A tryptophan sits on a helix of a bacterial VRR-NUC domain-containing protein, close to the strand that ends the chain. That helix and strand formed the site for an 87-residue minibinder. All structures and binding effects described here were computed, and none was measured.

Target sequence: MTQEAFFHDWLVSHLQVRLARDYKEIKANIGEDRKHEFNKHYPDLILANQGMVLAIMEVETEESTTAEQAGRWKELAGLGAKLILMVPNHTRPKVMDLVLQAGLAGKVGVGSYEITIKM

Starting binder: NFDEKNAYPIPLFIRIKVGKRTQELDAIILAQSKEKIERLKAIVFEIIQLVFDAPEFDEEVERRLRELLEKNGLKLKSVSYRERYIN

Modelled complex:
């Protein structure tokens, strides 16, 4: 498992815990065992209240912020729930360009994260 | 038999920012050899899971962190944890 894959999966799990204040029903798809389907897709996070999916979230890494991945964003944005992208803070300009190129301007939310480890 | 007088004090700082929210761990960990410093690097992800996945940093989380470090031949000298919102 790469360091990037570890941080991706850990952040999905971490967000599931932290977003529980805002969404009472959160399902996470971590690793290769996809357990929670939303309209034939398996987003990293499915964020719901009272049985209604309000948003889905995809956690991206520096390596996954690509034009190819934006094709997946386009598919996910069409599923009927708000798509939120959670991206490394330094990649926000690139992500906004990719969002525009995919025709997703005004249709997706973009949040950011940063992890610093000093030893 | 941990010899604190000859241990290397290793600062460990971890900051995780998600949106406007920041969590920080600031610790000093004692290691008796360079091999133990490498062991600290090897368990850093376990430390992240233990501390940053907890609903709060309380006495139980600190106790578990101390135990994790001791199992790896390390000693926790000091630790502080802070959570805040950033504009």
């Amino acid at each position: 498992m790469t360091q990037e894959a570890f941080f991706h999966d850990w952040l999905v799990s971490h967000l599931q815990v932290r977003l529980a204040r805002d969404y009472k029903e959160i399902k996470a798809n971590i690793g290769e065992d996809r357990k929670h389907e939303f309209n034939k897709h398996y987003p990293d996070l499915i964020l719901a209240n009272q049985g209604m999916v309000l948003a889905i979230m995809e956690v991206e890494t520096e390596e996954s912020t690509t034009a190819e991945q934006a094709g997946r964003w386009k598919e996910l944005a069409g599923l009927g729930a708000k798509l939120i992208l959670m991206v490394p803070n330094h990649t926000r300009p690139k992500v906004m360009d990719l969002v525009l190129q995919a025709g997703l301007a005004g249709k997706v939310g973009v949040g950011s994260y940063e992890i610093t480890i000093k030893m | 038999n941990f010899d604190e007088k000859n241990a290397y004090p290793i600062p460990l700082f971890i900051r995780i920012k998600v949106g406007k929210r920041t969590q920080e761990l600031d610790a000093i960990i004692l290691a008796q050899s360079k091999e133990k410093i490498e062991r600290l690097k090897a368990i850093v992800f376990e430390i992240i899971q233990l501390v940053f996945d907890a609903p709060e940093f309380d006495e139980e989380v600190e106790r578990r962190l101390r135990e994790l470090l001791e199992k790896n031949g390390l000693k926790l000298k000091s630790v502080s944890y802070r959570e805040r919102y950033i504009n």

At the start, the binder's first strand paired with target residues S112 to K118 through backbone hydrogen bonds, while its first helix lay against target F6, F7 and W10. Each candidate was compared with the parent sequence, the best design up to that point.

The predicted affinity conferred by Q49E and F52M roughly equaled the parent's. On the binder helix, position 49 moved from target F6 to W10. Position 52 stopped packing on W10, and its backbone hydrogen bond switched from target H14 to R18. The changes may have offset each other, and neither was kept.

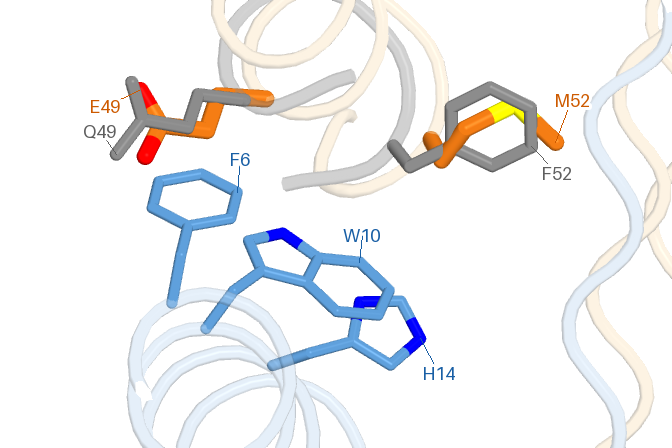
F52M and Q49E near target F6, W10 and H14, with old side chains in gray, new ones in orange and target residues in blue. These views use one predicted model apiece and draw its polar contacts as dashes; a bond that most other predictions lack is treated as absent in the text.

I14V with R21P produced far looser predicted binding. Binder I14 had packed against target I117, and binder R21 had sat near the like-charged target R18. The model could not place this candidate reliably, so contacts offer no explanation, although proline lacks the backbone NH that strands use for pairing.

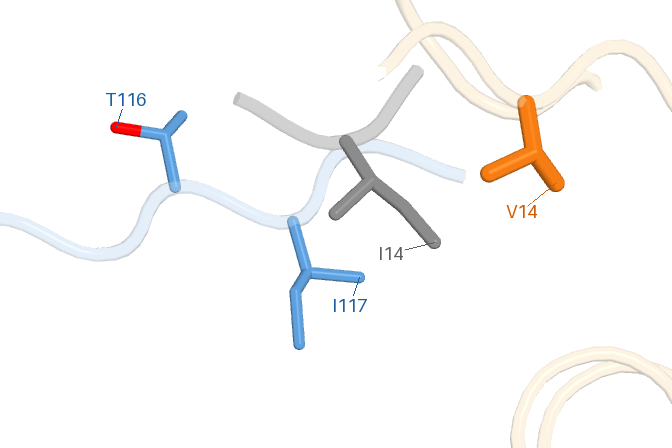
I14V overlaid on the parent's pose, with target T116 and I117.

F52L and E83S came out weaker in the prediction. Leucine gave up the phenylalanine's packing on target W10, and serine lost the glutamate's faint contact with target R18. Binder V18 and V44 also lost their hydrophobic partners, so the cost may have been spread across the interface.

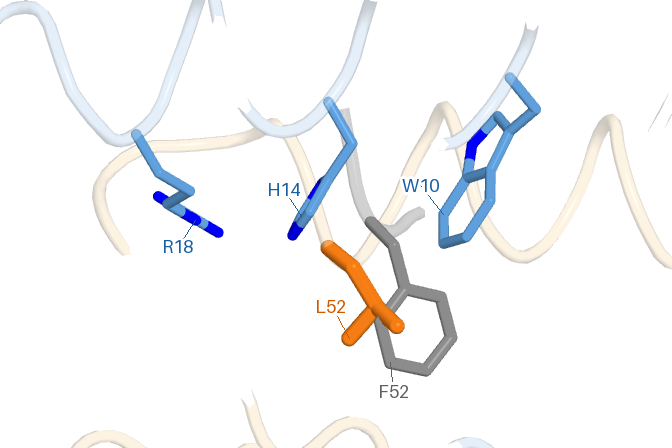
F52L with target W10, H14 and R18.

According to the prediction, K17E and Q49R made the binder better at holding the target. Binder K17 had paired its backbone with target E114, whereas E17 paired with S112 and formed a salt bridge with target R92. The strand had slid by two residues, so binder P11 replaced F13 opposite target K118, and binder L12 packed on I117. On the helix, position 49 moved from target F6 to W10. The salt bridge plausibly favored this new register, though neither substitution was tested alone. This candidate became the parent.

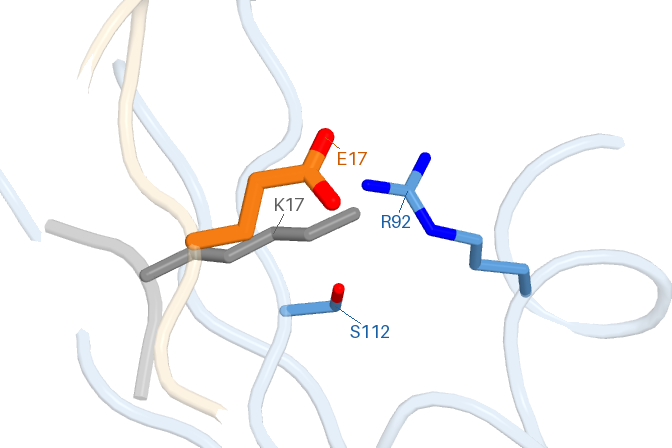
K17E with target R92 and S112, the old binder overlaid on the new pose.

In the model, R15M and V18Y rendered the binder much less sticky. Binder R15 had paired with the backbone of target E114, and V18 had packed on target M86. No dependable pose emerged. Tyrosine may be too bulky for the valine's place, but the loss of arginine could also have mattered.

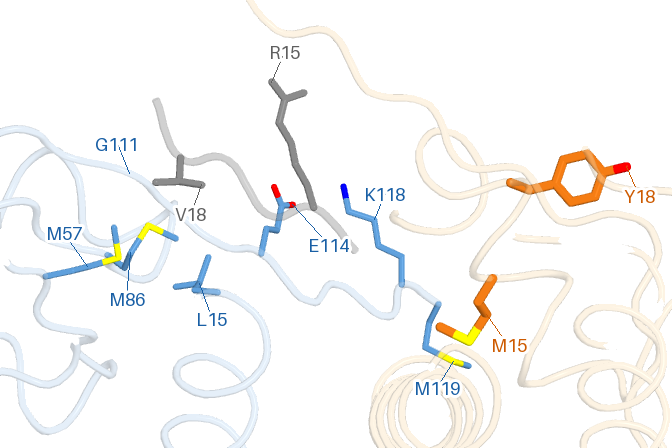
V18Y and R15M overlaid on the parent's pose, with target residues including L15, M86 and E114.

The affinity computed for E17F and R49V trailed the parent's. Phenylalanine packed on target Y113 and E114 but could not form the salt bridge to R92, and the strand slid back to its starting register. Valine only grazed target W10, where arginine had packed. The reversal fits the idea that the glutamate anchored the strand.

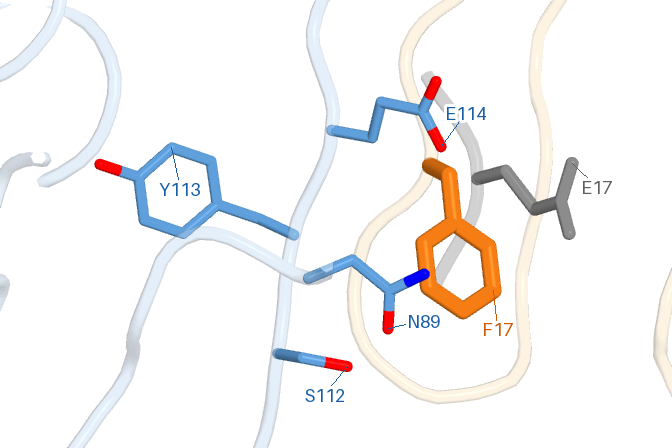
E17F with target N89, S112, Y113 and E114, the old binder overlaid on the new pose.

P11F and F13R produced tighter predicted binding. Both strand positions kept their backbone bonds, 11 to target K118 and 13 to T116. Phenylalanine suits a strand better than proline does, and arginine put a positive charge against target E114, though without a salt bridge. Either could have helped. Binder I10 also regained target M119, and I37 packed on K118. Both substitutions joined K17E and Q49R in the new parent.

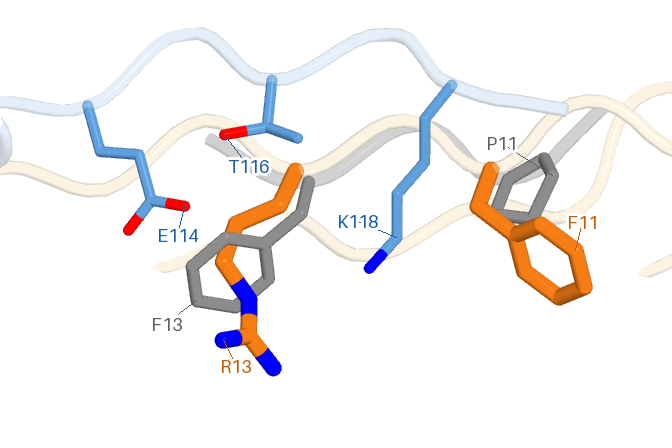
F13R and P11F with target E114, T116 and K118.

F45L and R49Y were predicted to be about equivalent to the parent. Binder F45 had packed on target F6, F7 and W10, whereas leucine met Q3 and F7. Tyrosine packed on W10, which R49 now only brushed. One aromatic ring may have compensated for the loss of another, and the parent stayed.

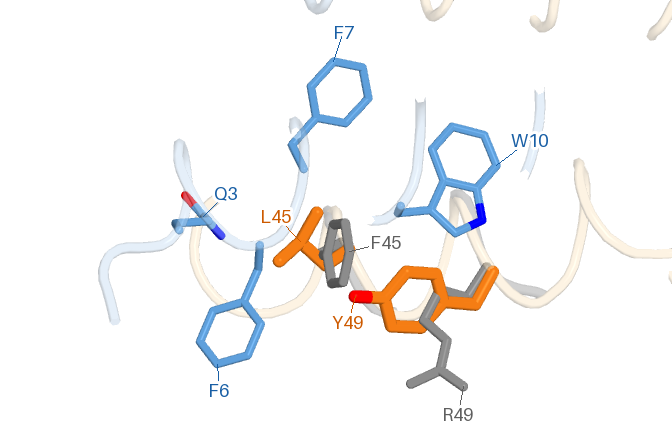
F45L and R49Y with target Q3, F6, F7 and W10.

The prediction had I10R and Q23E making the binder far worse at holding the target. Binder Q23 had hydrogen-bonded to target H14, and the glutamate instead formed a salt bridge with R18. But arginine abandoned the isoleucine's packing on target M119, the pose shifted, and binder K34 and I37 lost contacts at that end of the target strand. A new salt bridge was apparently not enough to offset these losses.

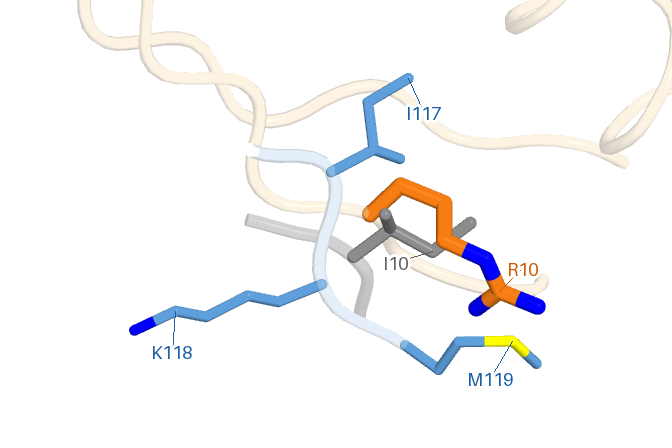
I10R with target I117, K118 and M119.

F11P and D53G left the modelled binder far less sticky. Position 11 lost its backbone bond to target K118, and the strand slipped to its starting register. Glycine removed the aspartate's hydrogen bond and packing with target W10. An earlier parent had held the shifted register with P11, so proline alone seems an incomplete explanation.

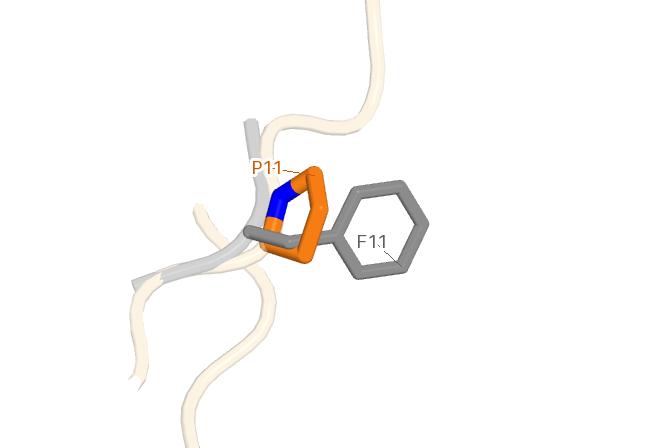
F11P, the old binder overlaid on the new pose, with no target residue close enough to draw.

With L12Q and E17L, predicted affinity fell far short of the parent's. The pair put a polar group where binder L12 had packed on target I117 and removed the charge that met target R92. Either could be costly, but the pose was too uncertain to tell them apart.

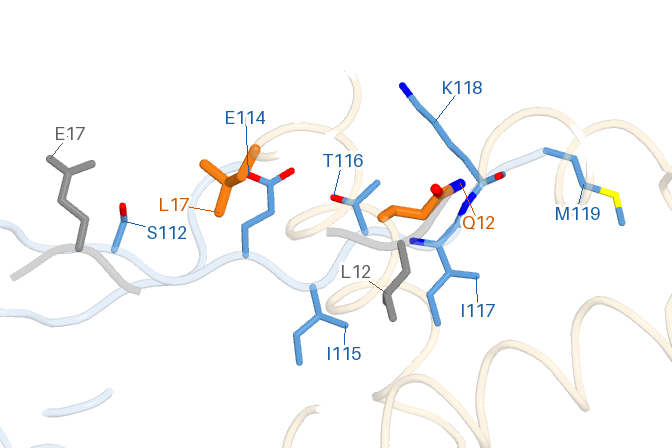
E17L and L12Q overlaid on the parent's pose, with target residues including S112 and I117.

R13L together with F52M gave much looser computed binding, and no trustworthy pose. Binder R13 had lain against target E114, and F52 against W10 and H14. Since F52M had been tolerated in an earlier background, suspicion leans toward the lost arginine, without settling the matter.

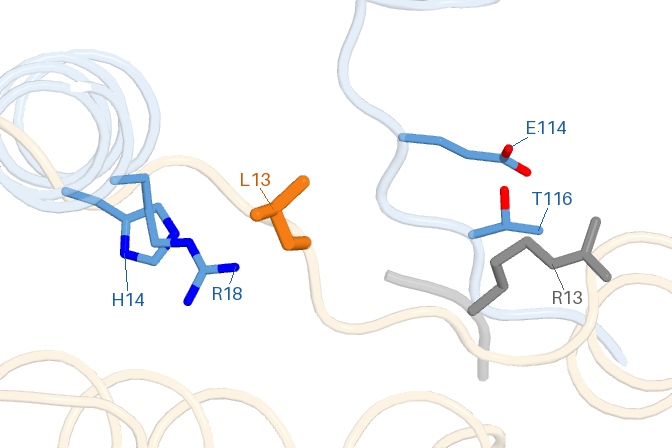
R13L overlaid on the parent's pose, with target H14, R18, E114 and T116.

F11M and E17W were far weaker than the parent in the calculation. Methionine lost the backbone bond to target K118, while tryptophan gave up the R92 salt bridge and paired with target E114. As with E17F, an aromatic residue at 17 came with a return to the starting register.

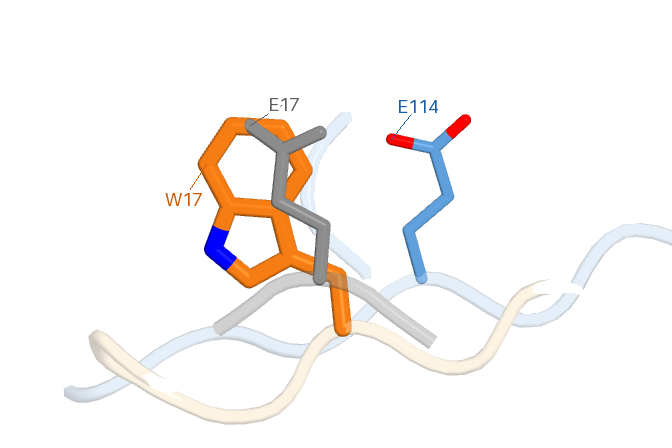
E17W with target E114, the old binder overlaid on the new pose.

According to the prediction, Y8M and I14V made the binder about as good at holding the target as before. Both strand positions had been marginal contacts. Methionine now packed on target M119 and valine on I115, while binder I37 lost K118. Neither substitution was kept, but the result points toward R21P as the earlier problem, with the caveat that the parent and register had changed.

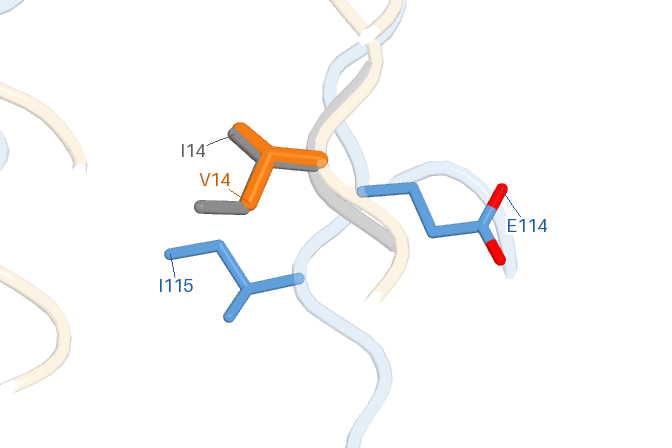
I14V with target E114 and I115.

Q23K and F52M rendered the binder far less sticky in the model. Lysine lost the glutamine's hydrogen bond to target H14 and set a positive charge beside target R18, a likely source of repulsion. Methionine kept target W10 but lost H14, and binder K34 and I37 lost contacts near the end of the target chain.

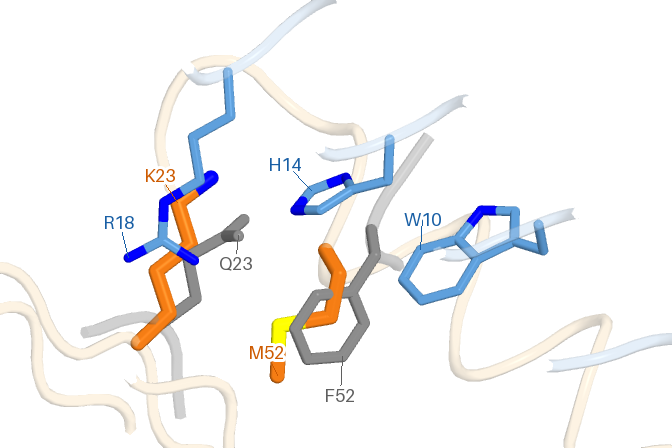
Q23K and F52M with target W10, H14 and R18.

The expected affinity with I37Y and F52I trailed the parent's. Tyrosine kept the isoleucine's packing on target I117, K118 and M119 and added a hydrogen bond to the I117 backbone. I52 still met target W10 and H14, although binder F45 lost W10. These contacts do not clearly explain the decline.

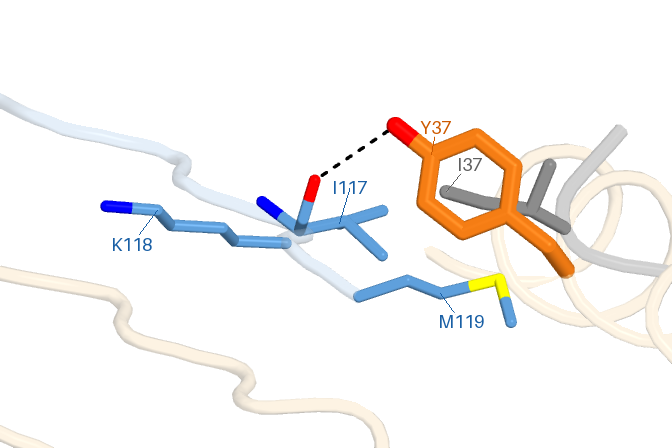
I37Y with target I117, K118 and M119.

P9E and I16N produced far looser predicted binding. Binder P9 had only skimmed target K118 and M119, but I16 had packed on target W10 and L11. With no reliable pose to inspect, a polar asparagine in that hydrophobic spot is only the likelier cause.

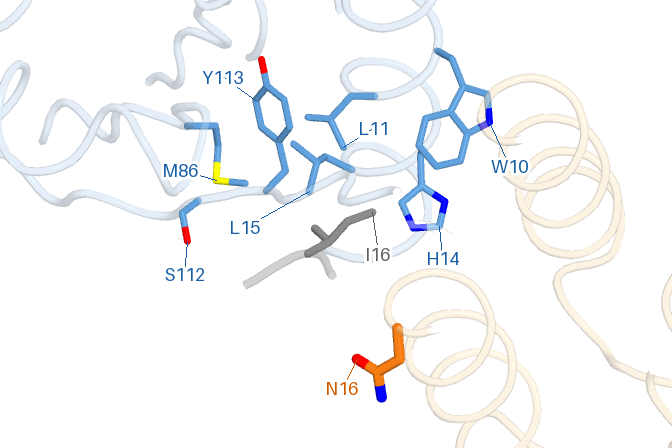
I16N overlaid on the parent's pose, with target residues including W10, L11 and L15.

The best design carried P11F, F13R, K17E and Q49R. It had a confidently modelled interface and was predicted to bind far better than the starting binder.

Final binder: NFDEKNAYPIFLRIRIEVGKRTQELDAIILAQSKEKIERLKAIVFEIIRLVFDAPEFDEEVERRLRELLEKNGLKLKSVSYRERYIN

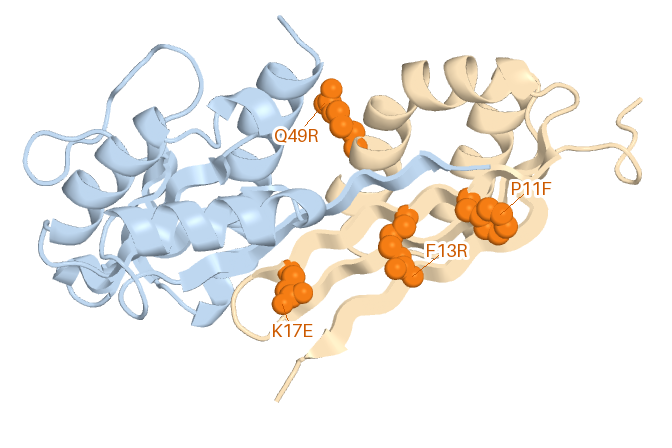
The final complex, with the target in pale blue, the binder in pale orange and side chains that differ from the start as orange spheres.

For this target, the predictions favor a binder strand paired along target S112 to K118, with glutamate at binder position 17 reaching target R92. They favor phenylalanine at 11 together with arginine at 13, beside target E114. The strand's other face needs hydrophobic side chains, with binder I10 on target M119, L12 on I117, I16 on W10 and L11, and a compact V18 on L19 and M86.

On the helix, the favored design covers target F6, F7 and W10 with binder F45, I48 and F52, hydrogen-bonds to W10 through D53, and rests I37 on the end of the target strand. Binder Q23 supplies a neutral hydrogen-bonding partner for target H14. Positions 8, 14, 45 and 49 appear to allow some variation.

Because substitutions came in pairs, the warnings are inferences. The predictions argue against replacing binder E17 with a hydrophobic residue, putting polar groups at 10, 12 or 16, and placing lysine at 23 beside target R18. They also give reason to avoid a bulky residue at 18, proline at 21 and glycine at 53.